Q: The target is Lectin-C from Phytolacca americana: APVCGVRASGRVCPDGYCCSQWGYCGTTEEYCGKGCQSQCDYNRCGKEFGGKECHDELCCSQYGWCGNSDGHCGEGCQSQCSYWRCGKDFGGRLCTEDMCCSQYGWCGLTDDHCEDGCQSQCDLPT

The starting minibinder is: DNEEIVEAFVDAFEAAGDGDIYKLAEIMRYYMERGILTQREAFKVNRRILKKGVISFQQALELRKLIRRLGQ

Backbone model:
């Protein structure tokens, strides 16, 4: 049975998720695109969306889309542009997804990120 | 860290060849509950199977999350 939208008494999805035309919650185009009943801007951000910042600390691209690719976090990024950065030079930022912070302030999962010199969320004793 | 047990997990996962991180997490849980595998050793297994290319980066992130929960 539908869990959101008109067939579910107008209920909205948890966590800001989009309510699809069929009354189900999700974050992909099927849910957030044509026919979306509520919270349809889940993946949108930036000045054209009231200065909205992305979920999960994702970067806001110059075109108002949330993501963590070079196209989102690089040139033109509107907000949260340090998604892949961390550590002392970035205000002590902790990486998302439990990633390790390397000695150079990059988030990742290699030995260079998680072992000697790791600043946070390391596999080695601190 | 017990490098011998880490390599045993890595070798077994690679030999199985199915890339099934959820099955691996269940096996890790079994051995962690019995004090044979530490959470730190499990994280090392994850990094090594990622380095070997037998799982994707996204799979490695998911497995790391599963391992974190096992240590709680």

All structures and binding effects discussed here are predicted by computer, not measured in a laboratory.

Binder G71, in helix 4, has no steady contact with the target. Would G71S be preferred over the starting design?

A: No, neither is predicted to bind better. The serine also stays clear of the target, so its hydroxyl presumably adds nothing to the interface. The starting design remains the current lead.

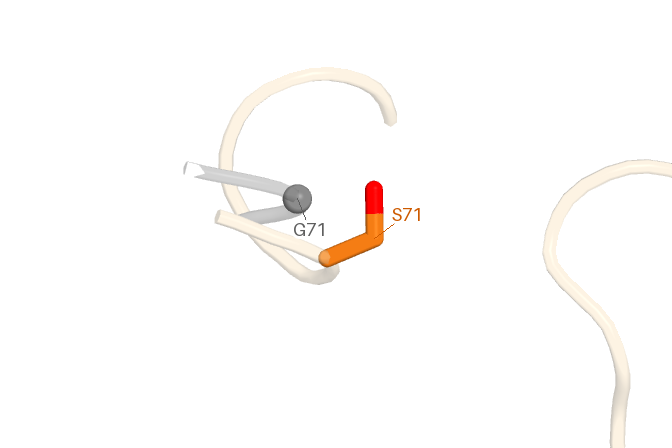
G71S, with the old residue gray and the new one orange; target residues, blue in these close-ups, are too distant to appear here. The close-ups each come from a single predicted structure, whose polar contacts are dashed; the text follows the consensus of the predictions, so the two can differ.

Q: Binder R64, in helix 4, forms salt bridges with target D98 and D123, hydrogen-bonds to the backbone of D98 and Q121, and rests against D98 and L109. Is R64Y a weaker or stronger partner?

A: Far weaker, the predictions say, and the mutant has no reliable bound position. Tyrosine lacks the positive charge and the fan of hydrogen-bond donors that likely let arginine hold acidic side chains and backbone together.

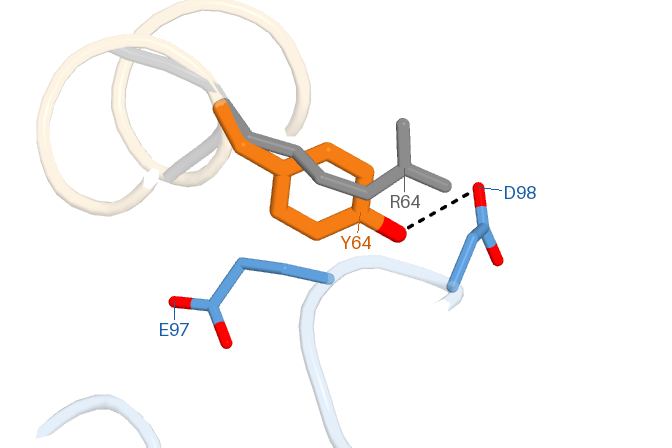
R64Y near target E97 and D98, with the old binder laid onto the new pose.

Q: Binder F57, also in helix 4, lies against target M99 and L109. If the current lead acquires F57Q, which way does binding move?

A: Downward, in the prediction, and the docking becomes uncertain. A polar amide is probably a poor replacement for an aromatic ring against those hydrophobic side chains.

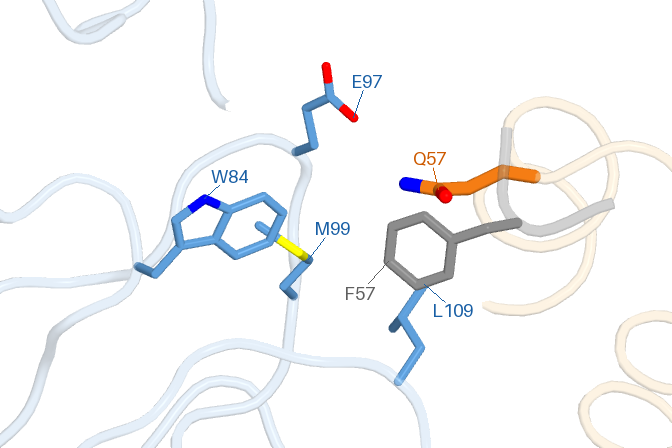
F57Q with target W84, E97, M99 and L109.

Q: Binder Y30, in helix 2, makes no lasting target contact. Would Y30F be preferred over the current lead?

A: Yes, it is predicted to bind slightly better, and it becomes the current lead. The phenylalanine does not reach the target either, so contacts do not explain the small gain from dropping the hydroxyl.

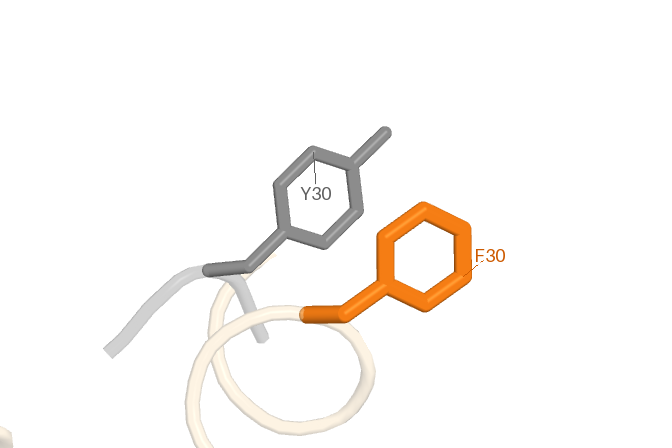
Y30F, with no target residue near enough to draw.

Q: Binder D11 in helix 1, Y22 and E26 in helix 2, and Q39 in helix 3 all lack steady target contacts. Is D11E+Y22N+E26K+Q39L a weaker or stronger partner?

A: Weaker, as modelled. Binder L39 grazes target D123 and L124, and binder F57 picks up target W84. Binder R68 gains a hydrogen bond to the backbone of target C122 but stops packing against D98. These changes do not clearly explain the loss, and this mutant alone cannot assign it to any one substitution.

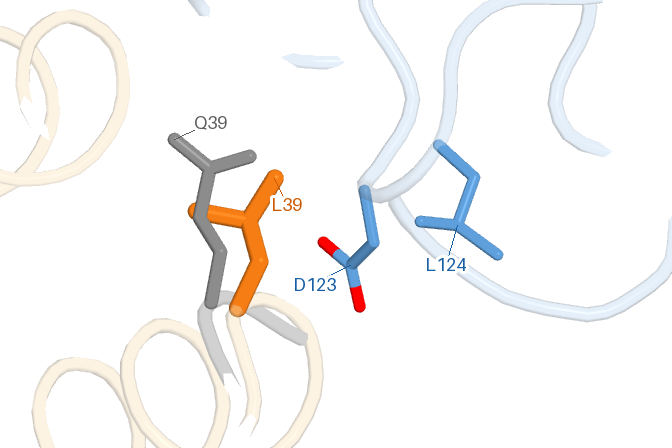
Q39L with target D123 and L124.

Q: Binder R47, in helix 3, forms salt bridges with target D111, E115 and D123 and lies along L109, T110, C114 and E115. In helix 4, binder F57 and L61 cover target M99 and L109, L61 also meets target E97, and binder R68 pairs with target D98. Where does R47M+F57V+L61Q+R68N take binding?

A: Sharply downward, by prediction, with no dependable pose. Removing positive charges and hydrophobic bulk together probably weakens both the salt bridging and the packing, though the individual effects cannot be separated.

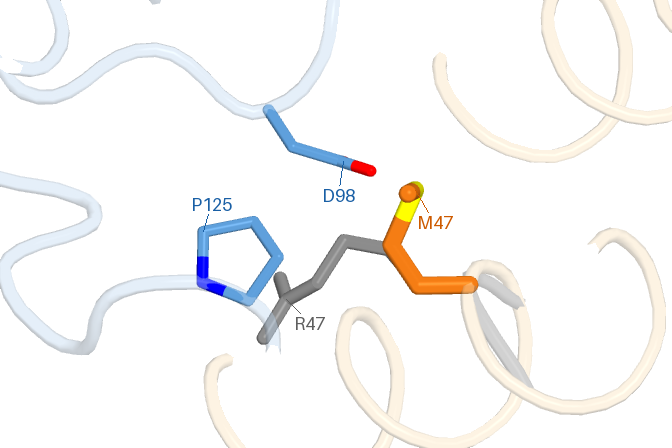
R47M near target D98 and P125, with the old binder superimposed on the new pose.

Q: Binder E62 sits in helix 4 without steadily touching the target. Would E62K be preferred?

A: No, the two are predicted to bind about equally, so the current lead stays. Binder R40 gains contact with target D123 and binder F57 with target W84, while binder R47 loses target T110. K62 itself finds no partner, which suggests that extra positive charge does little without an acidic group in reach.

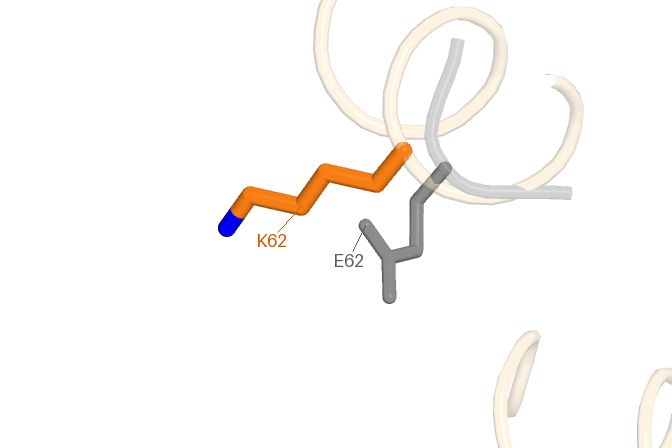
E62K, with no target residue close enough to show.

Q: Binder L61, in helix 4, nestles among target E97, M99 and L109. Is L61W a weaker or stronger partner?

A: Much weaker, according to the predictions, and no convincing complex emerges. The indole is probably too large for the space leucine occupies.

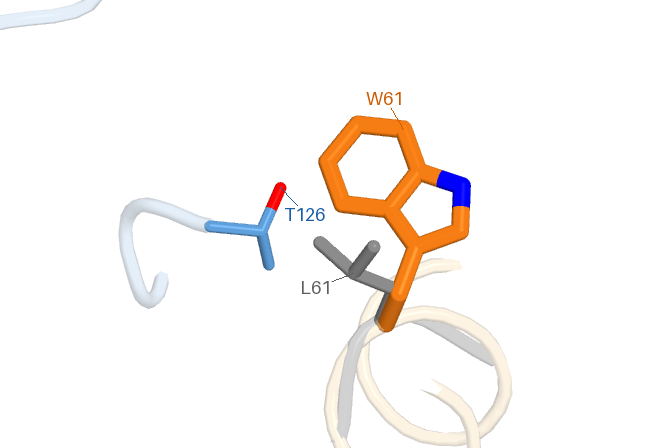
L61W near target T126, with the old binder overlaid on the new pose.

Q: Back at binder F57, which rests on target M99 and L109, which way would F57R move binding?

A: Probably nowhere: predicted binding stays about level, and the current lead keeps F57. The pose shifts, however. Binder R57 leans on target E97 and hydrogen-bonds to its backbone. Binder R40 trades target L124 for salt bridges with E115 and D116, binder R47 leaves target L109 and T110, and binder D1 approaches the like-charged target E115. The new polar contacts may offset the lost packing, something glutamine apparently cannot manage.

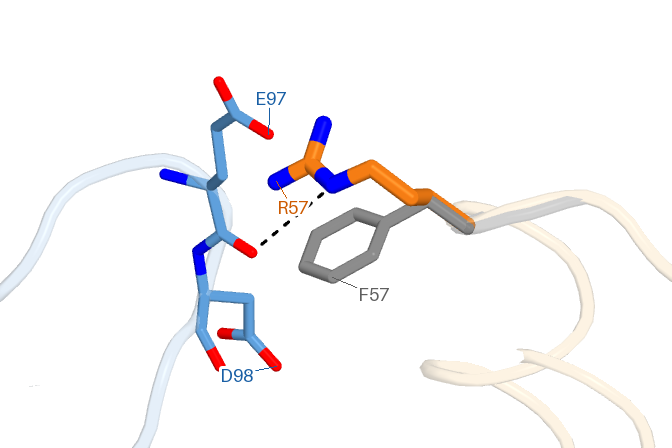
F57R with target E97 and D98, the old binder laid onto the new pose.

Q: Binder A60, in helix 4, just brushes target L109. Would A60Y be preferred over the current lead?

A: No, the current lead is predicted to bind far better. The mutant cannot be placed on the target with confidence. Alanine's light contact may mark a tight gap with no room for a ring.

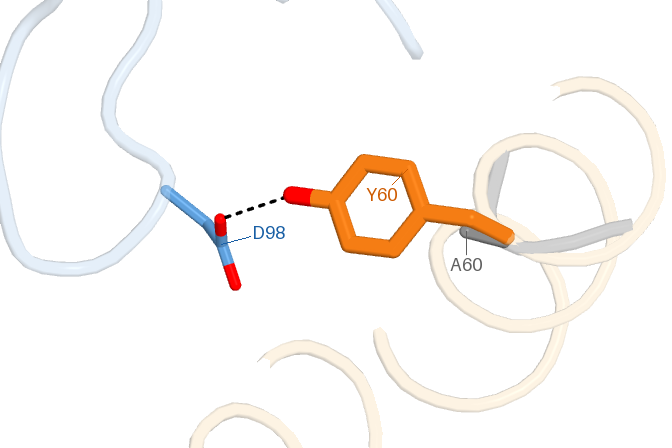
A60Y near target D98, with the old binder superimposed on the new pose.

Q: At that same alanine beside target L109, is A60W a weaker or stronger partner?

A: Far weaker in the prediction, again without a settled pose. Both large aromatics fare badly, supporting the idea that a small residue here lets helix 4 sit close to the target.

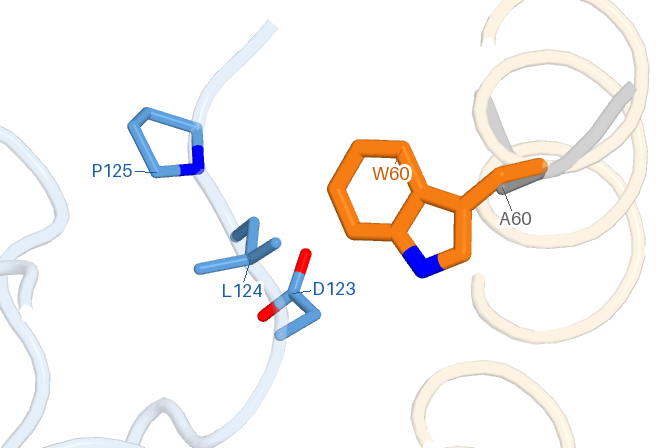
A60W near target D123, L124 and P125, with the old binder overlaid on the new pose.

Q: Binder R48, in helix 3, has no stable target contact. If the current lead acquires R48K, where does binding go?

A: It is expected to stay flat, and the substitution is not kept. K48 makes no steady contact either. Binder R68 gains a hydrogen bond to the target's C122 backbone, and binder D1 nears the like-charged target E115. Binder L61 loses its packing with target M99, as does binder R64 with target D98 and L109. These adjustments seem to amount to little overall.

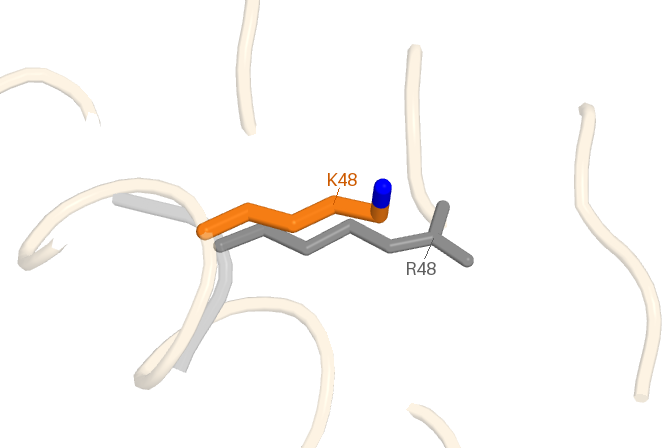
R48K, with no target residue within drawing distance.

Q: Binder D1, in a loop, has no steady contact, while L50 in helix 3 meets target L109. Binder F57 covers target M99 and L109, and binder R64 bridges target D98 and D123. Would D1S+L50F+F57Q+R64F be preferred?

A: No, the predictions strongly favor the current lead and give the mutant no trustworthy pose. F57Q is unfavorable alone, and R64F removes the same charge as R64Y, so both are plausible causes. The effects of D1S and L50F remain unknown.

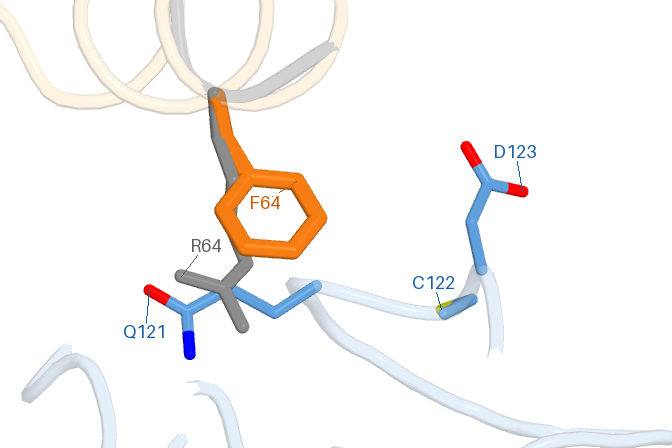
R64F near target Q121, C122 and D123, with the old binder laid onto the new pose.

Q: In helix 3, binder F43 lies against target D123, binder K44 skims target E115, and binder R47 pairs with target D111, E115 and D123. Binder A60 grazes target L109. Is F43R+K44N+R47Y+A60W a weaker or stronger partner?

A: Much weaker, as computed, with no clear binding arrangement. A60W alone causes a large drop, and losing the R47 salt bridges probably hurts too. Nothing here isolates F43R or K44N.

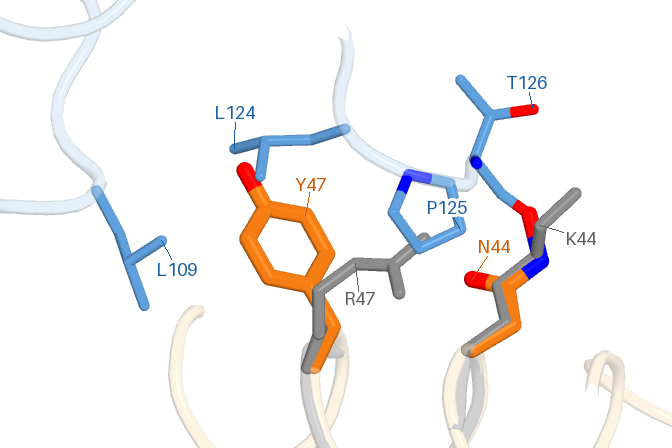
R47Y and K44N near target L109, L124, P125 and T126, with the old binder superimposed on the new pose.

Q: Binder R47 reaches those acidic residues while lying along target L109, T110 and C114. Which way does R47W alone move binding?

A: Steeply downward, the predictions indicate, and the pose is no longer well defined. Tryptophan offers packing surface, but its rigid, neutral ring likely cannot replace a flexible, positive side chain among clustered carboxylates.

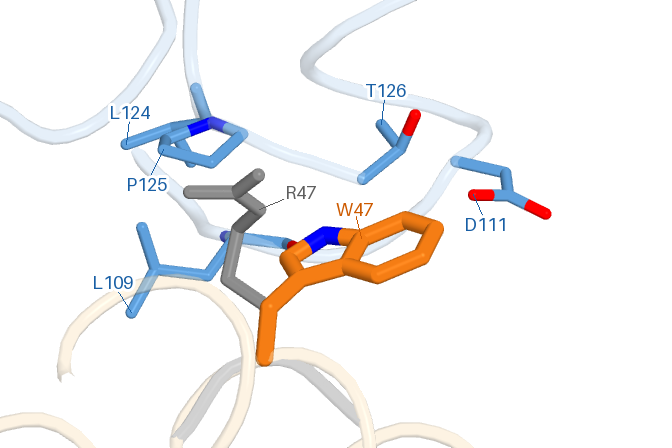
R47W near target L109, D111, L124, P125 and T126, with the old binder overlaid on the new pose.

Q: Binder F43 sets its ring against target D123. Would F43Y be preferred?

A: No, neither has a predicted edge, so F43 stays. Tyrosine keeps the contact with target D123. Binder R40 moves from target L124 to D123, and binder K65 loses its salt bridge with target E97. The ring seems to do the same job with or without a hydroxyl.

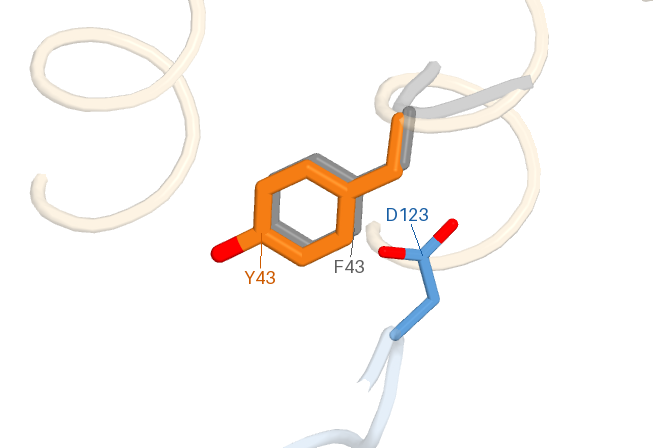
F43Y with target D123.

Q: Binder Q39, in helix 3, has no steady target contact. Is Q39L by itself a weaker or stronger partner?

A: Stronger, by prediction, and it joins Y30F in the current lead. Leucine lightly touches target D123, while binder R68 gives up packing against target D98 and hydrogen-bonds to the C122 backbone. Those modest changes hardly explain the gain, though leucine's preference for helices might help. The loss with D11E+Y22N+E26K+Q39L now points to the other substitutions, alone or in combination.

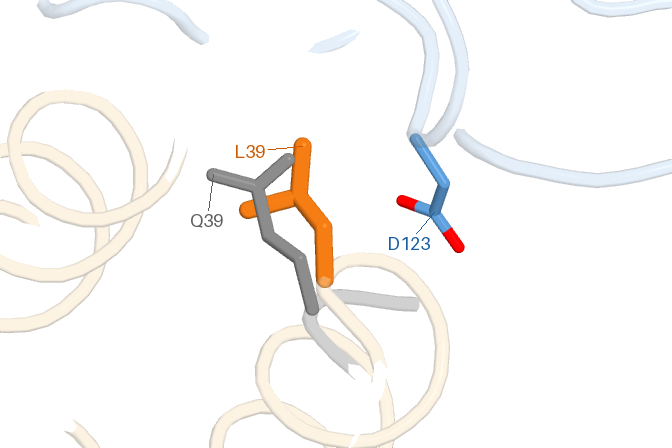
Q39L with target D123.

Q: In helix 3, binder R40, F43 and K44 meet target L124, D123 and, faintly, E115, respectively. Binder R64 bridges target D98 and D123. Where does R40A+F43M+K44L+R64F send binding?

A: Far downward, as modelled, leaving no credible docked position. The mutant strips positive charge from a face that meets an acidic surface. Given R64Y, losing R64 is a likely contributor, but the other substitutions may share the blame.

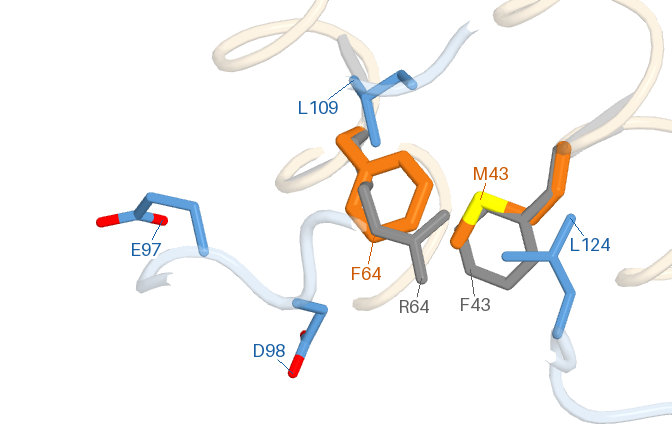
R64F and F43M near target E97, D98, L109 and L124, with the old binder laid onto the new pose.

Q: Binder I21, R29 and M32 in helix 2, and E62 in helix 4, make no lasting target contacts. Would I21V+R29K+M32I+E62K be preferred over the current lead?

A: Yes, it is predicted to bind better, and all four substitutions are carried forward. None of the new residues steadily touches the target, although binder R64 adds a hydrogen bond to the backbone of target C122. Altered helix packing or a less negative overall charge might be responsible. E62K alone is neutral in an earlier background, and no single substitution can take the credit.

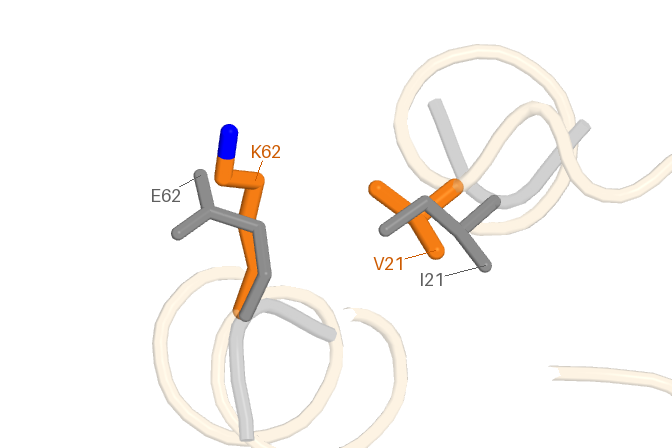
I21V and E62K, with no target residue near enough to appear.

Q: Which design comes out best overall?

A: The one carrying I21V+R29K+Y30F+M32I+Q39L+E62K. It is predicted to bind far better than the start, with moderate confidence in the modelled interface. Its sequence is: DNEEIVEAFVDAFEAAGDGDVYKLAEIMKFYIERGILTLREAFKVNRRILKKGVISFQQALKLRKLIRRLGQ

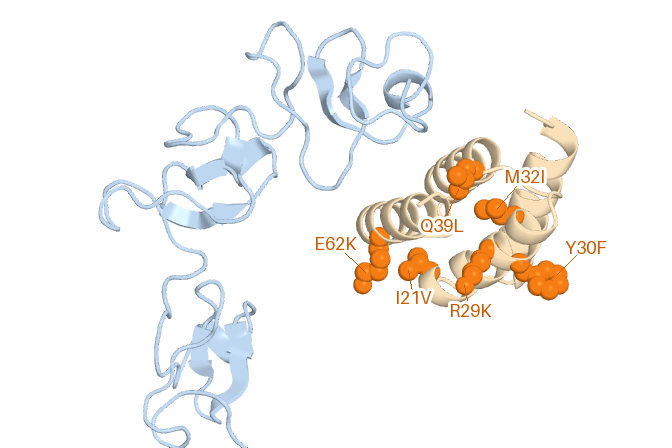
The whole final complex, with the target pale blue, the binder pale orange and the side chains that differ from the start shown as orange spheres.

Q: What does this target want from a binder?

A: The predictions favor positive side chains on helices 3 and 4 that meet the acidic residues around target M99 and L109. Arginine is favored at binder position 47, for target D111, E115 and D123, and at position 64, for target D98, D123 and nearby backbone. In the final model, binder K44, K65 and R68 add salt bridges to target E115, E97 and D98, respectively.

Binder L50, F57 and L61 supply hydrophobic cover for target L109, with F57 also reaching target M99. Binder position 57 tolerates arginine in a shifted pose, position 43 accepts phenylalanine or tyrosine, and position 60 appears to need a small residue.

The predictions argue against aromatic replacements for binder R47, R64 or A60, tryptophan at 61 and glutamine at 57. They favor keeping that central face intact, since the computed gains all come from substitutions at its edge or away from the target.